# Minibinder substitutions against a DUF3168 domain

The target was a DUF3168 domain-containing protein from Thermomonosporaceae.

Target sequence: MAWTEDLLTGLAEHLAAHNIASWYPTGAFPASPPHPPVALRSLPNTPDRAYSLDAYVEVDTEDAGLADVTVAVQLQSRGTRDPSDVDDVADAAWEVLHGARMLTLGSGPSAVHTSLIYRRSTARLGVDGHGRYERSCNYYVLASRPNVYRPD

Starting binder: MKEEDRIVIRLYRVLSRNFNKLIGEGLRGELSLAEFADRLEVHLMALPEIFELLEKVVENVKEEAREEQ

Here is the predicted structure of the unmutated complex.
């Protein structure tokens, strides 16, 4: 549970460090953040441009005794009512996520060590109730997740 | 062995296992050629950096082995 949150927080911080998104750990943010806000698990109501991150762990190993994991992370992007804007929002995140290699997310005891991040798939989700376009991108994160029973 | 070296080894192993799975899927015809090519390219991008890190791991382990004598 904490590890998954460390992964998502680390991704949000990574986007913020590259000036792609604005990350507010407490969830509350100003009305006009300098970059599209990124939230965990759901898009905020405002502003128009925004990201959300959610994850599900996919055990991608035939050996349950190993710490190896592949995690599917959904990056949901929303733009304005201009149908091309959401592509700009999604592509900005792609520039710093797709092909990232040997990337450590976060720091200290919360660090998540990854060997590769890549976009596996993307889909257009149409428009929301306010005419804003949304797009989903699935990123696969290859990582090490040790625990007491599989320390390696 | 130092923790940072163990991390590099684990990261190589997860990458390698995923790459072998992809190769198997491709050889069995379970992916379109376009999808197979895209995923191959992405995995190949990571190999030079991980091999450089593994070379450092080898040097560190050799030094540790000498110190145990």

All the structures and binding outcomes described here were computational predictions, and none was measured in an experiment.

## Helix 1 and the target's acidic loops

We began with R10A+E35Y, which the calculation strongly disfavored. Binder R10 had made a salt bridge with target D152 and a hydrogen bond to target S144, while binder E35 only grazed the target. Alanine could offer neither bond, a plausible cause, although the variant had no reliable pose to inspect.

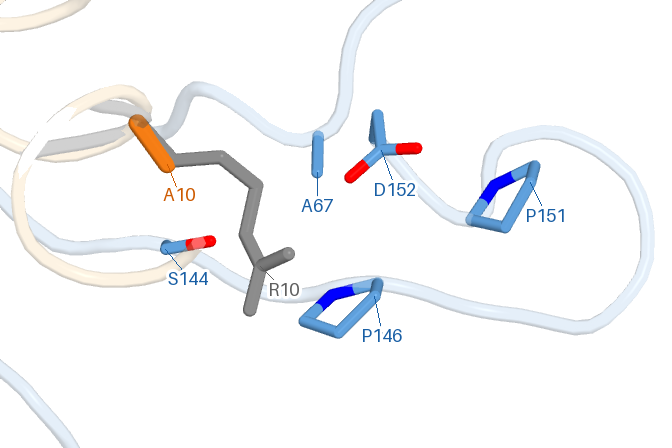
R10A, laid onto the starting pose, near target S144 and D152, with the old side chain gray, the new one orange and target residues blue. These views use one predicted model apiece and draw its polar contacts as dashes; the discussion ignores those that don't recur across predictions.

Round 2, I7N+R17S, was also heavily disfavored and could not be placed with confidence. Binder I7 had rested on target H113, and binder R17 had paired with target D68. Asparagine was more polar and serine short and uncharged, so either could have mattered.

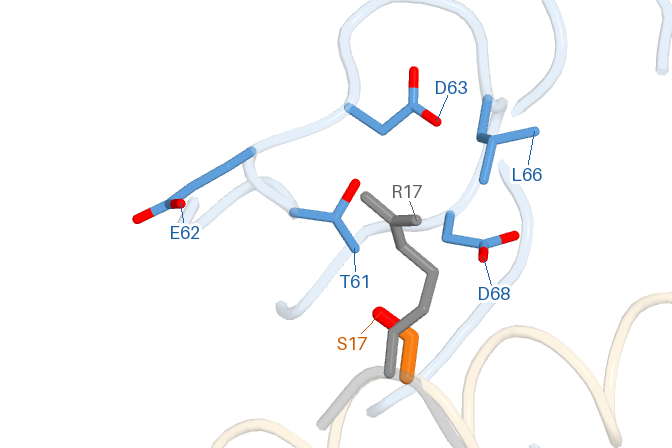
R17S beside target E62, L66 and D68.

In round 3, I7T+N18S+L33K was favored and became the current lead. Binder T7 and S18 kept their predecessors' contacts with target H113 and L142, respectively, and position 33 stayed off the interface. Elsewhere, binder E49 lost its salt bridge to target R101. The contacts did not explain the gain.

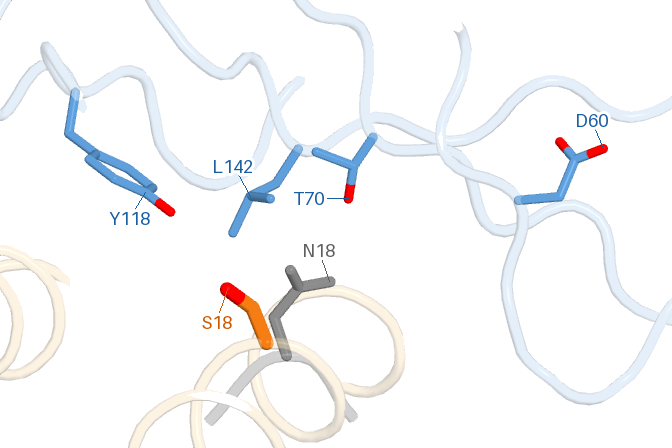
N18S near target T70 and L142.

## The face of the target's strands

Round 4 brought V14Y+E25L, and the calculation came down hard against it. Binder V14 had nestled against target D68 and L142, whereas binder E25 merely brushed target R120. No trustworthy pose emerged, but a tyrosine ring may have been too big for the valine's place.

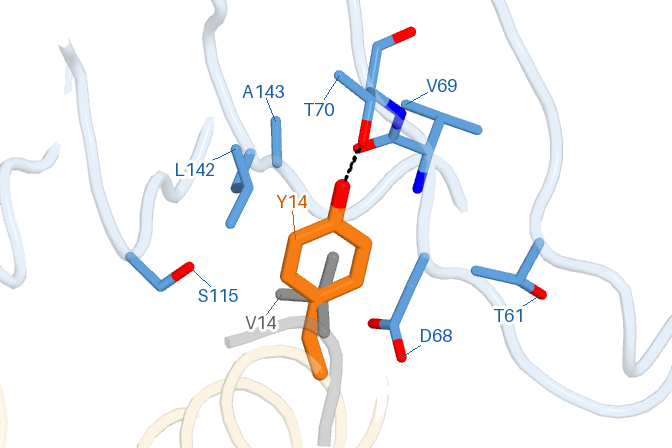
V14Y among target D68, V69 and L142.

R17K+E25W+M45Y, in round 5, was neither favored nor disfavored, so the current lead stayed. Binder K17 preserved the salt bridge to target D68, suggesting that either positive side chain could serve. Binder W25 found no lasting partner, and binder Y45 kept a backbone hydrogen bond to target R101, which needed no particular side chain.

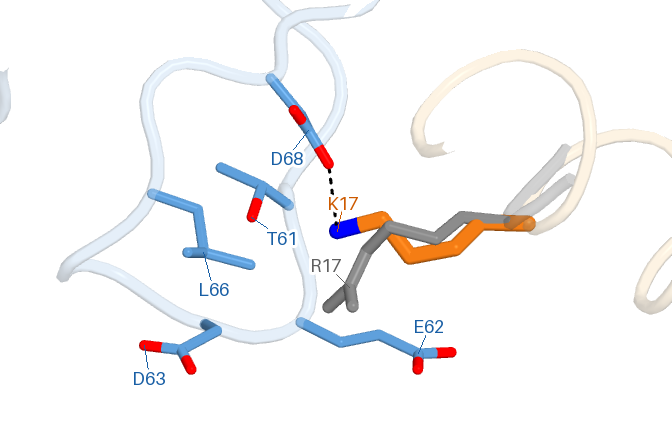
R17K beside target E62 and D68.

Round 6 tried L11Y+H43E, which was sharply disfavored and left the pose uncertain. Binder L11 had sat among target M102, H113, T114, S115 and A143, and binder H43 had lain on target L116 and Y118. Crowding the first site or putting a charge on the largely nonpolar second could each have been costly.

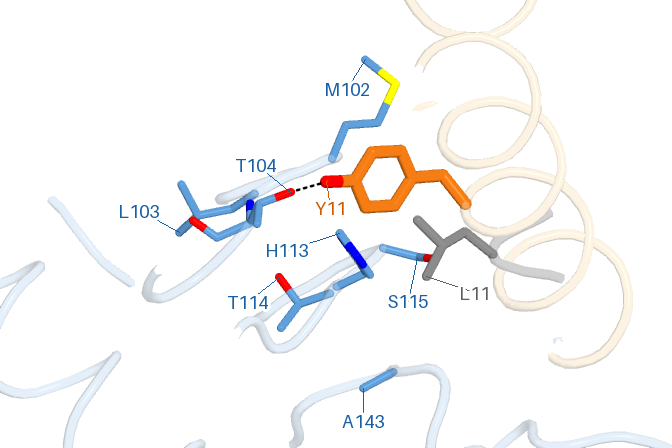
L11Y among target M102, H113, S115 and A143.

The calculation was indifferent to L15Q+R39A+E49I in round 7. Binder Q15 shifted from target L116 to S115 and L142, and binder I49 from target M102 to R101. Binder A39 still touched target Y118, shedding both a hydrogen bond to the backbone of target R120 and a like-charge encounter with its side chain. Gains and losses may have cancelled.

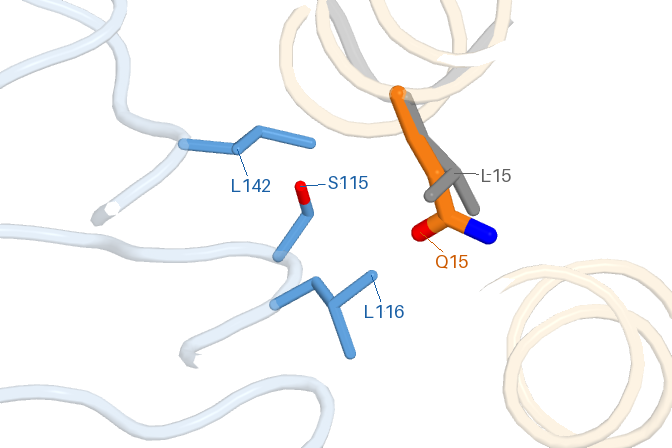
L15Q near target S115, L116 and L142.

## Around the target's C-terminus

Round 8, R10Y+K21L+E49V, also came out about even. Binder Y10 gave up the salt bridge to target D152, but spread its ring over target L66, A67, D68 and D152 and kept a hydrogen bond to the backbone of target P151. Broad packing perhaps stood in for charge. Binder L21 remained peripheral, and binder V49 lay against target R101 and M102.

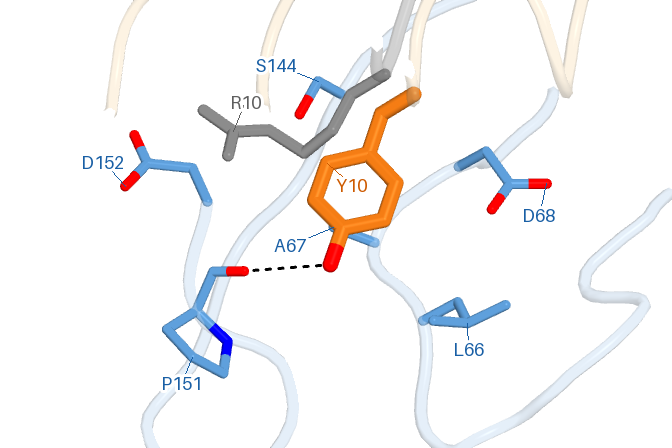
R10Y beside target L66, A67, P151 and D152.

R10A+R17M+E49K was disfavored in round 9. Binder A10 hardly reached the target, and the arginine's bonds to target S144, P151 and D152 were gone. Binder M17 traded the salt bridge with target D68 for packing on target T61 and E62, while binder K49 stayed on target M102. Removing positive charges from beside these acidic loops probably hurt.

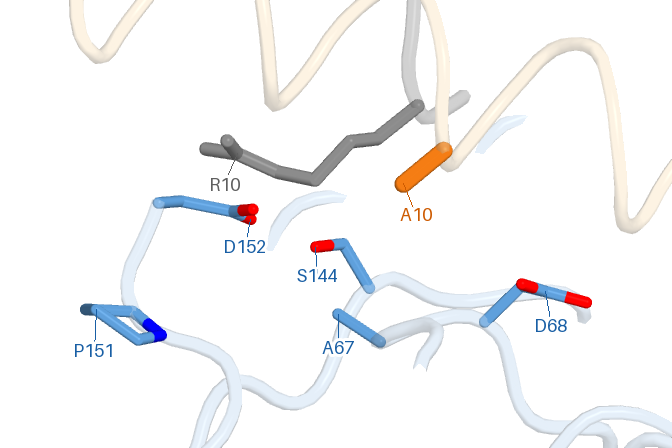
R10A near target D68, S144 and D152.

In round 10, R10A+K21R+A46S was strongly disfavored. Binder R21 gained a salt bridge to target D60, and binder S46 stayed against target R101, but binder A10 touched only target D68. Alanine at position 10 had now fared poorly with different partners, implicating it without isolating it.

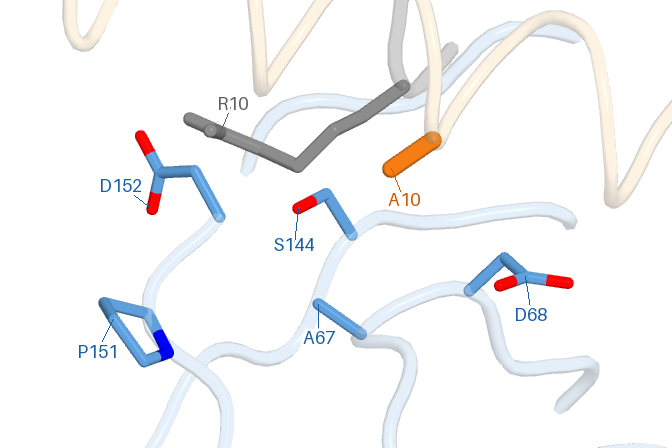
R10A with target A67, D68, P151 and D152.

## Helix 2 at target Y118 and R120

The calculation favored D5N+R39F in round 11, making it the current lead. Binder position 5 had no persistent target contact before or after. Binder F39 packed on target Y118 and R120 as the arginine had, losing the backbone hydrogen bond but also the clash of positive charges. Nearby, binder D38 gained a hydrogen bond to target H98, and binder V42 added packing on target G99 and L116. Since alanine had also removed the charge without a net gain, the ring may have mattered, though neither was tested alone.

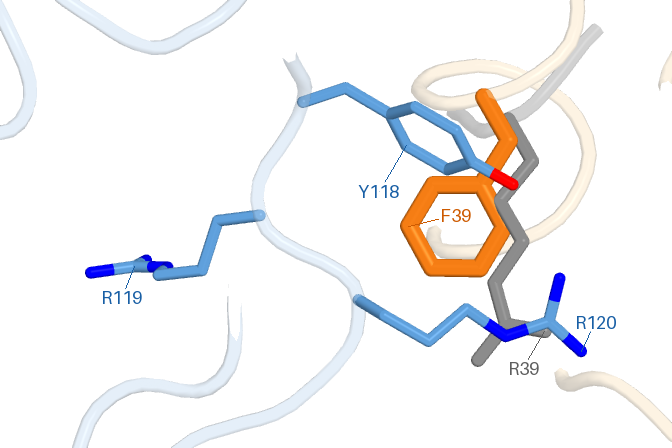
R39F beside target Y118 and R120.

## Target S144, H98 and M102

Round 12, R10V+D38L+L53Y, was disfavored. Binder V10 still touched target S144 but lost the bonds to target P151 and D152. Binder L38 could not hydrogen-bond to target H98, and binder Y53 lay on target M102 as leucine had. The missing polar bonds were the likeliest explanation.

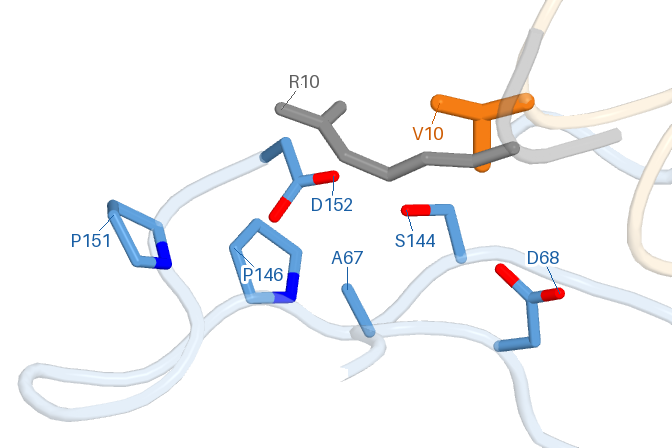
R10V near target S144, P151 and D152.

For R10H+D38N+V42L, in round 13, the calculation showed no real preference. Binder H10 packed on target A67, P146 and D152, and hydrogen-bonded to target S144 and the P151 backbone. Binder N38 kept the bond to target H98, so a negative charge seemed dispensable there. Binder L42 held most of valine's packing, losing target G99.

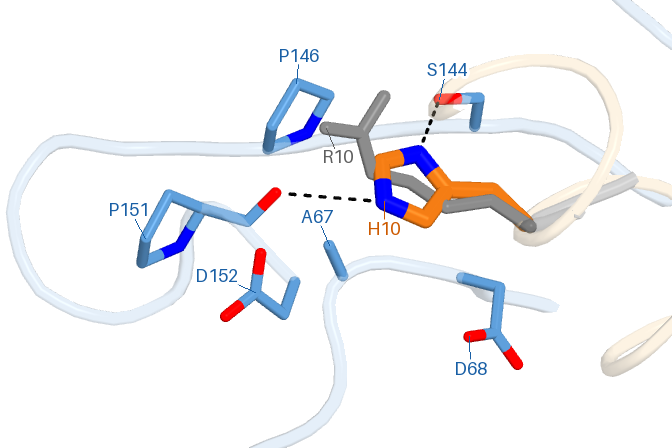
R10H among target S144, P146, P151 and D152.

R10F+E49V left round 14 level as well. Binder F10 lay on target L66 and A67 without arginine's polar bonds, and binder V49 exchanged a salt bridge with target R101 for packing against it. Every ring tried at position 10 had been tolerated, suggesting that size counted for more than charge.

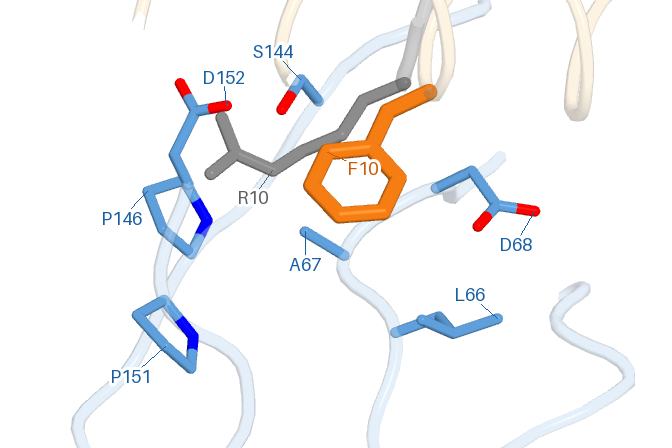
R10F beside target L66, A67 and D152.

## Helix 2 near target R101

In round 15, E41D+M45D+L47F was favored and took over as the current lead. Binder positions 41 and 47 had no stable target contact in either form. Binder D45 lost the backbone hydrogen bond to target R101 and only skimmed that residue, while binder L11 gained packing on target S144. Charge attraction to target R101 or better packing within the binder might have helped, but the contacts gave no clear answer.

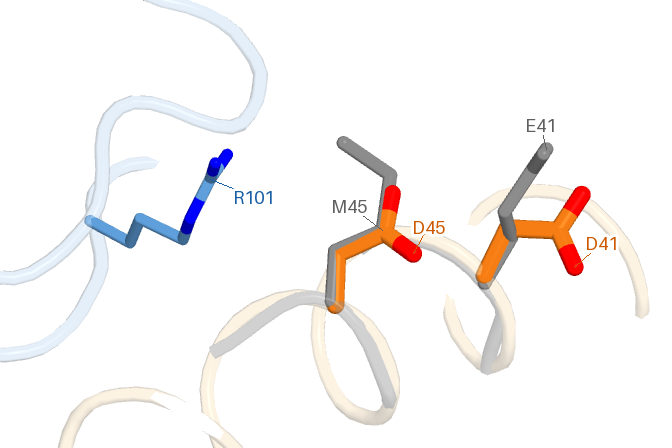
M45D and E41D, with target R101.

## Helix 1 at target D68

R13M+L31K+L53Y was disfavored in round 16. Binder R13 had formed a salt bridge with target D68 and a hydrogen bond to the backbone of target D152; methionine simply lay on target L66. Binder K31 brought a positive charge close to target R120, and binder Y53 again sat on target M102. Lost attraction and new repulsion may both have contributed.

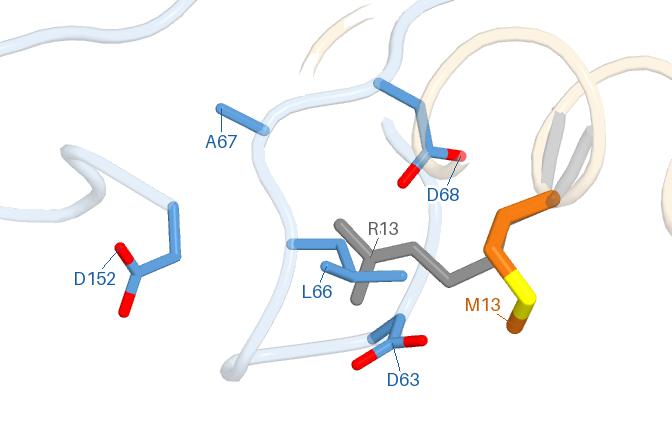
R13M near target L66, D68 and D152.

Round 17, E3L+V14P+E49M, was disfavored by the calculation. Binder P14 still packed on target D68 and L142, but lost target V69 and the backbone hydrogen bond to target D68. Proline lacks an amide hydrogen and tends to bend helices, which might explain why binder R10 also lost its packing on target A67, S144 and P146. Binder L3 remained marginal, and binder M49 touched target R101 without a salt bridge.

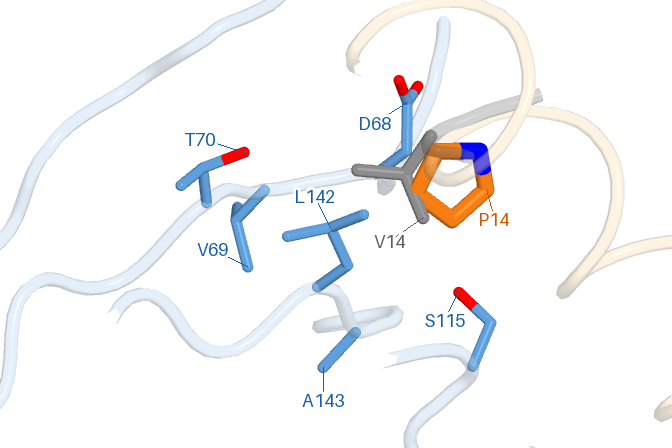
V14P among target D68, V69 and L142.

## The interface as a whole

The best design came from round 15 and was strongly favored over the start. It carried I7T+N18S+L33K, D5N+R39F and E41D+M45D+L47F, and its interface was predicted with confidence.

Final binder: MKEENRTVIRLYRVLSRSFNKLIGEGLRGELSKAEFADFLDVHLDAFPEIFELLEKVVENVKEEAREEQ

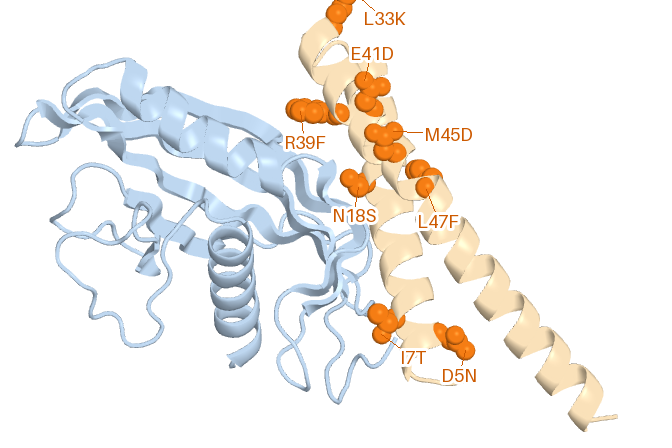
The final complex, with the target pale blue, the binder pale orange and side chains that differ from the start as orange spheres.

So what did this target want? With every substitution made in combination, the lessons were inferences. On helix 1, the predictions favored positive side chains facing the acidic loops: binder R13, and arginine or lysine at position 17, both at target D68. Binder position 10, beside target S144, P151 and D152, suited arginine or a ring. Against the target's strands, the preferred designs kept the compact, nonpolar binder residues L11 and V14.

On helix 2, the predictions favored binder F39 against target Y118 and R120, with binder H43 and valine or leucine at position 42 covering target L116 and Y118. Binder position 38 suited a hydrogen-bonding partner for target H98, while position 49 accepted several side chains.

The predictions argued against small residues at binder position 10, tyrosine at 11 or 14, proline at 14, glutamate at 43, and loss of positive charge at 13 or 17. They also suggested keeping positive charge away from target R120.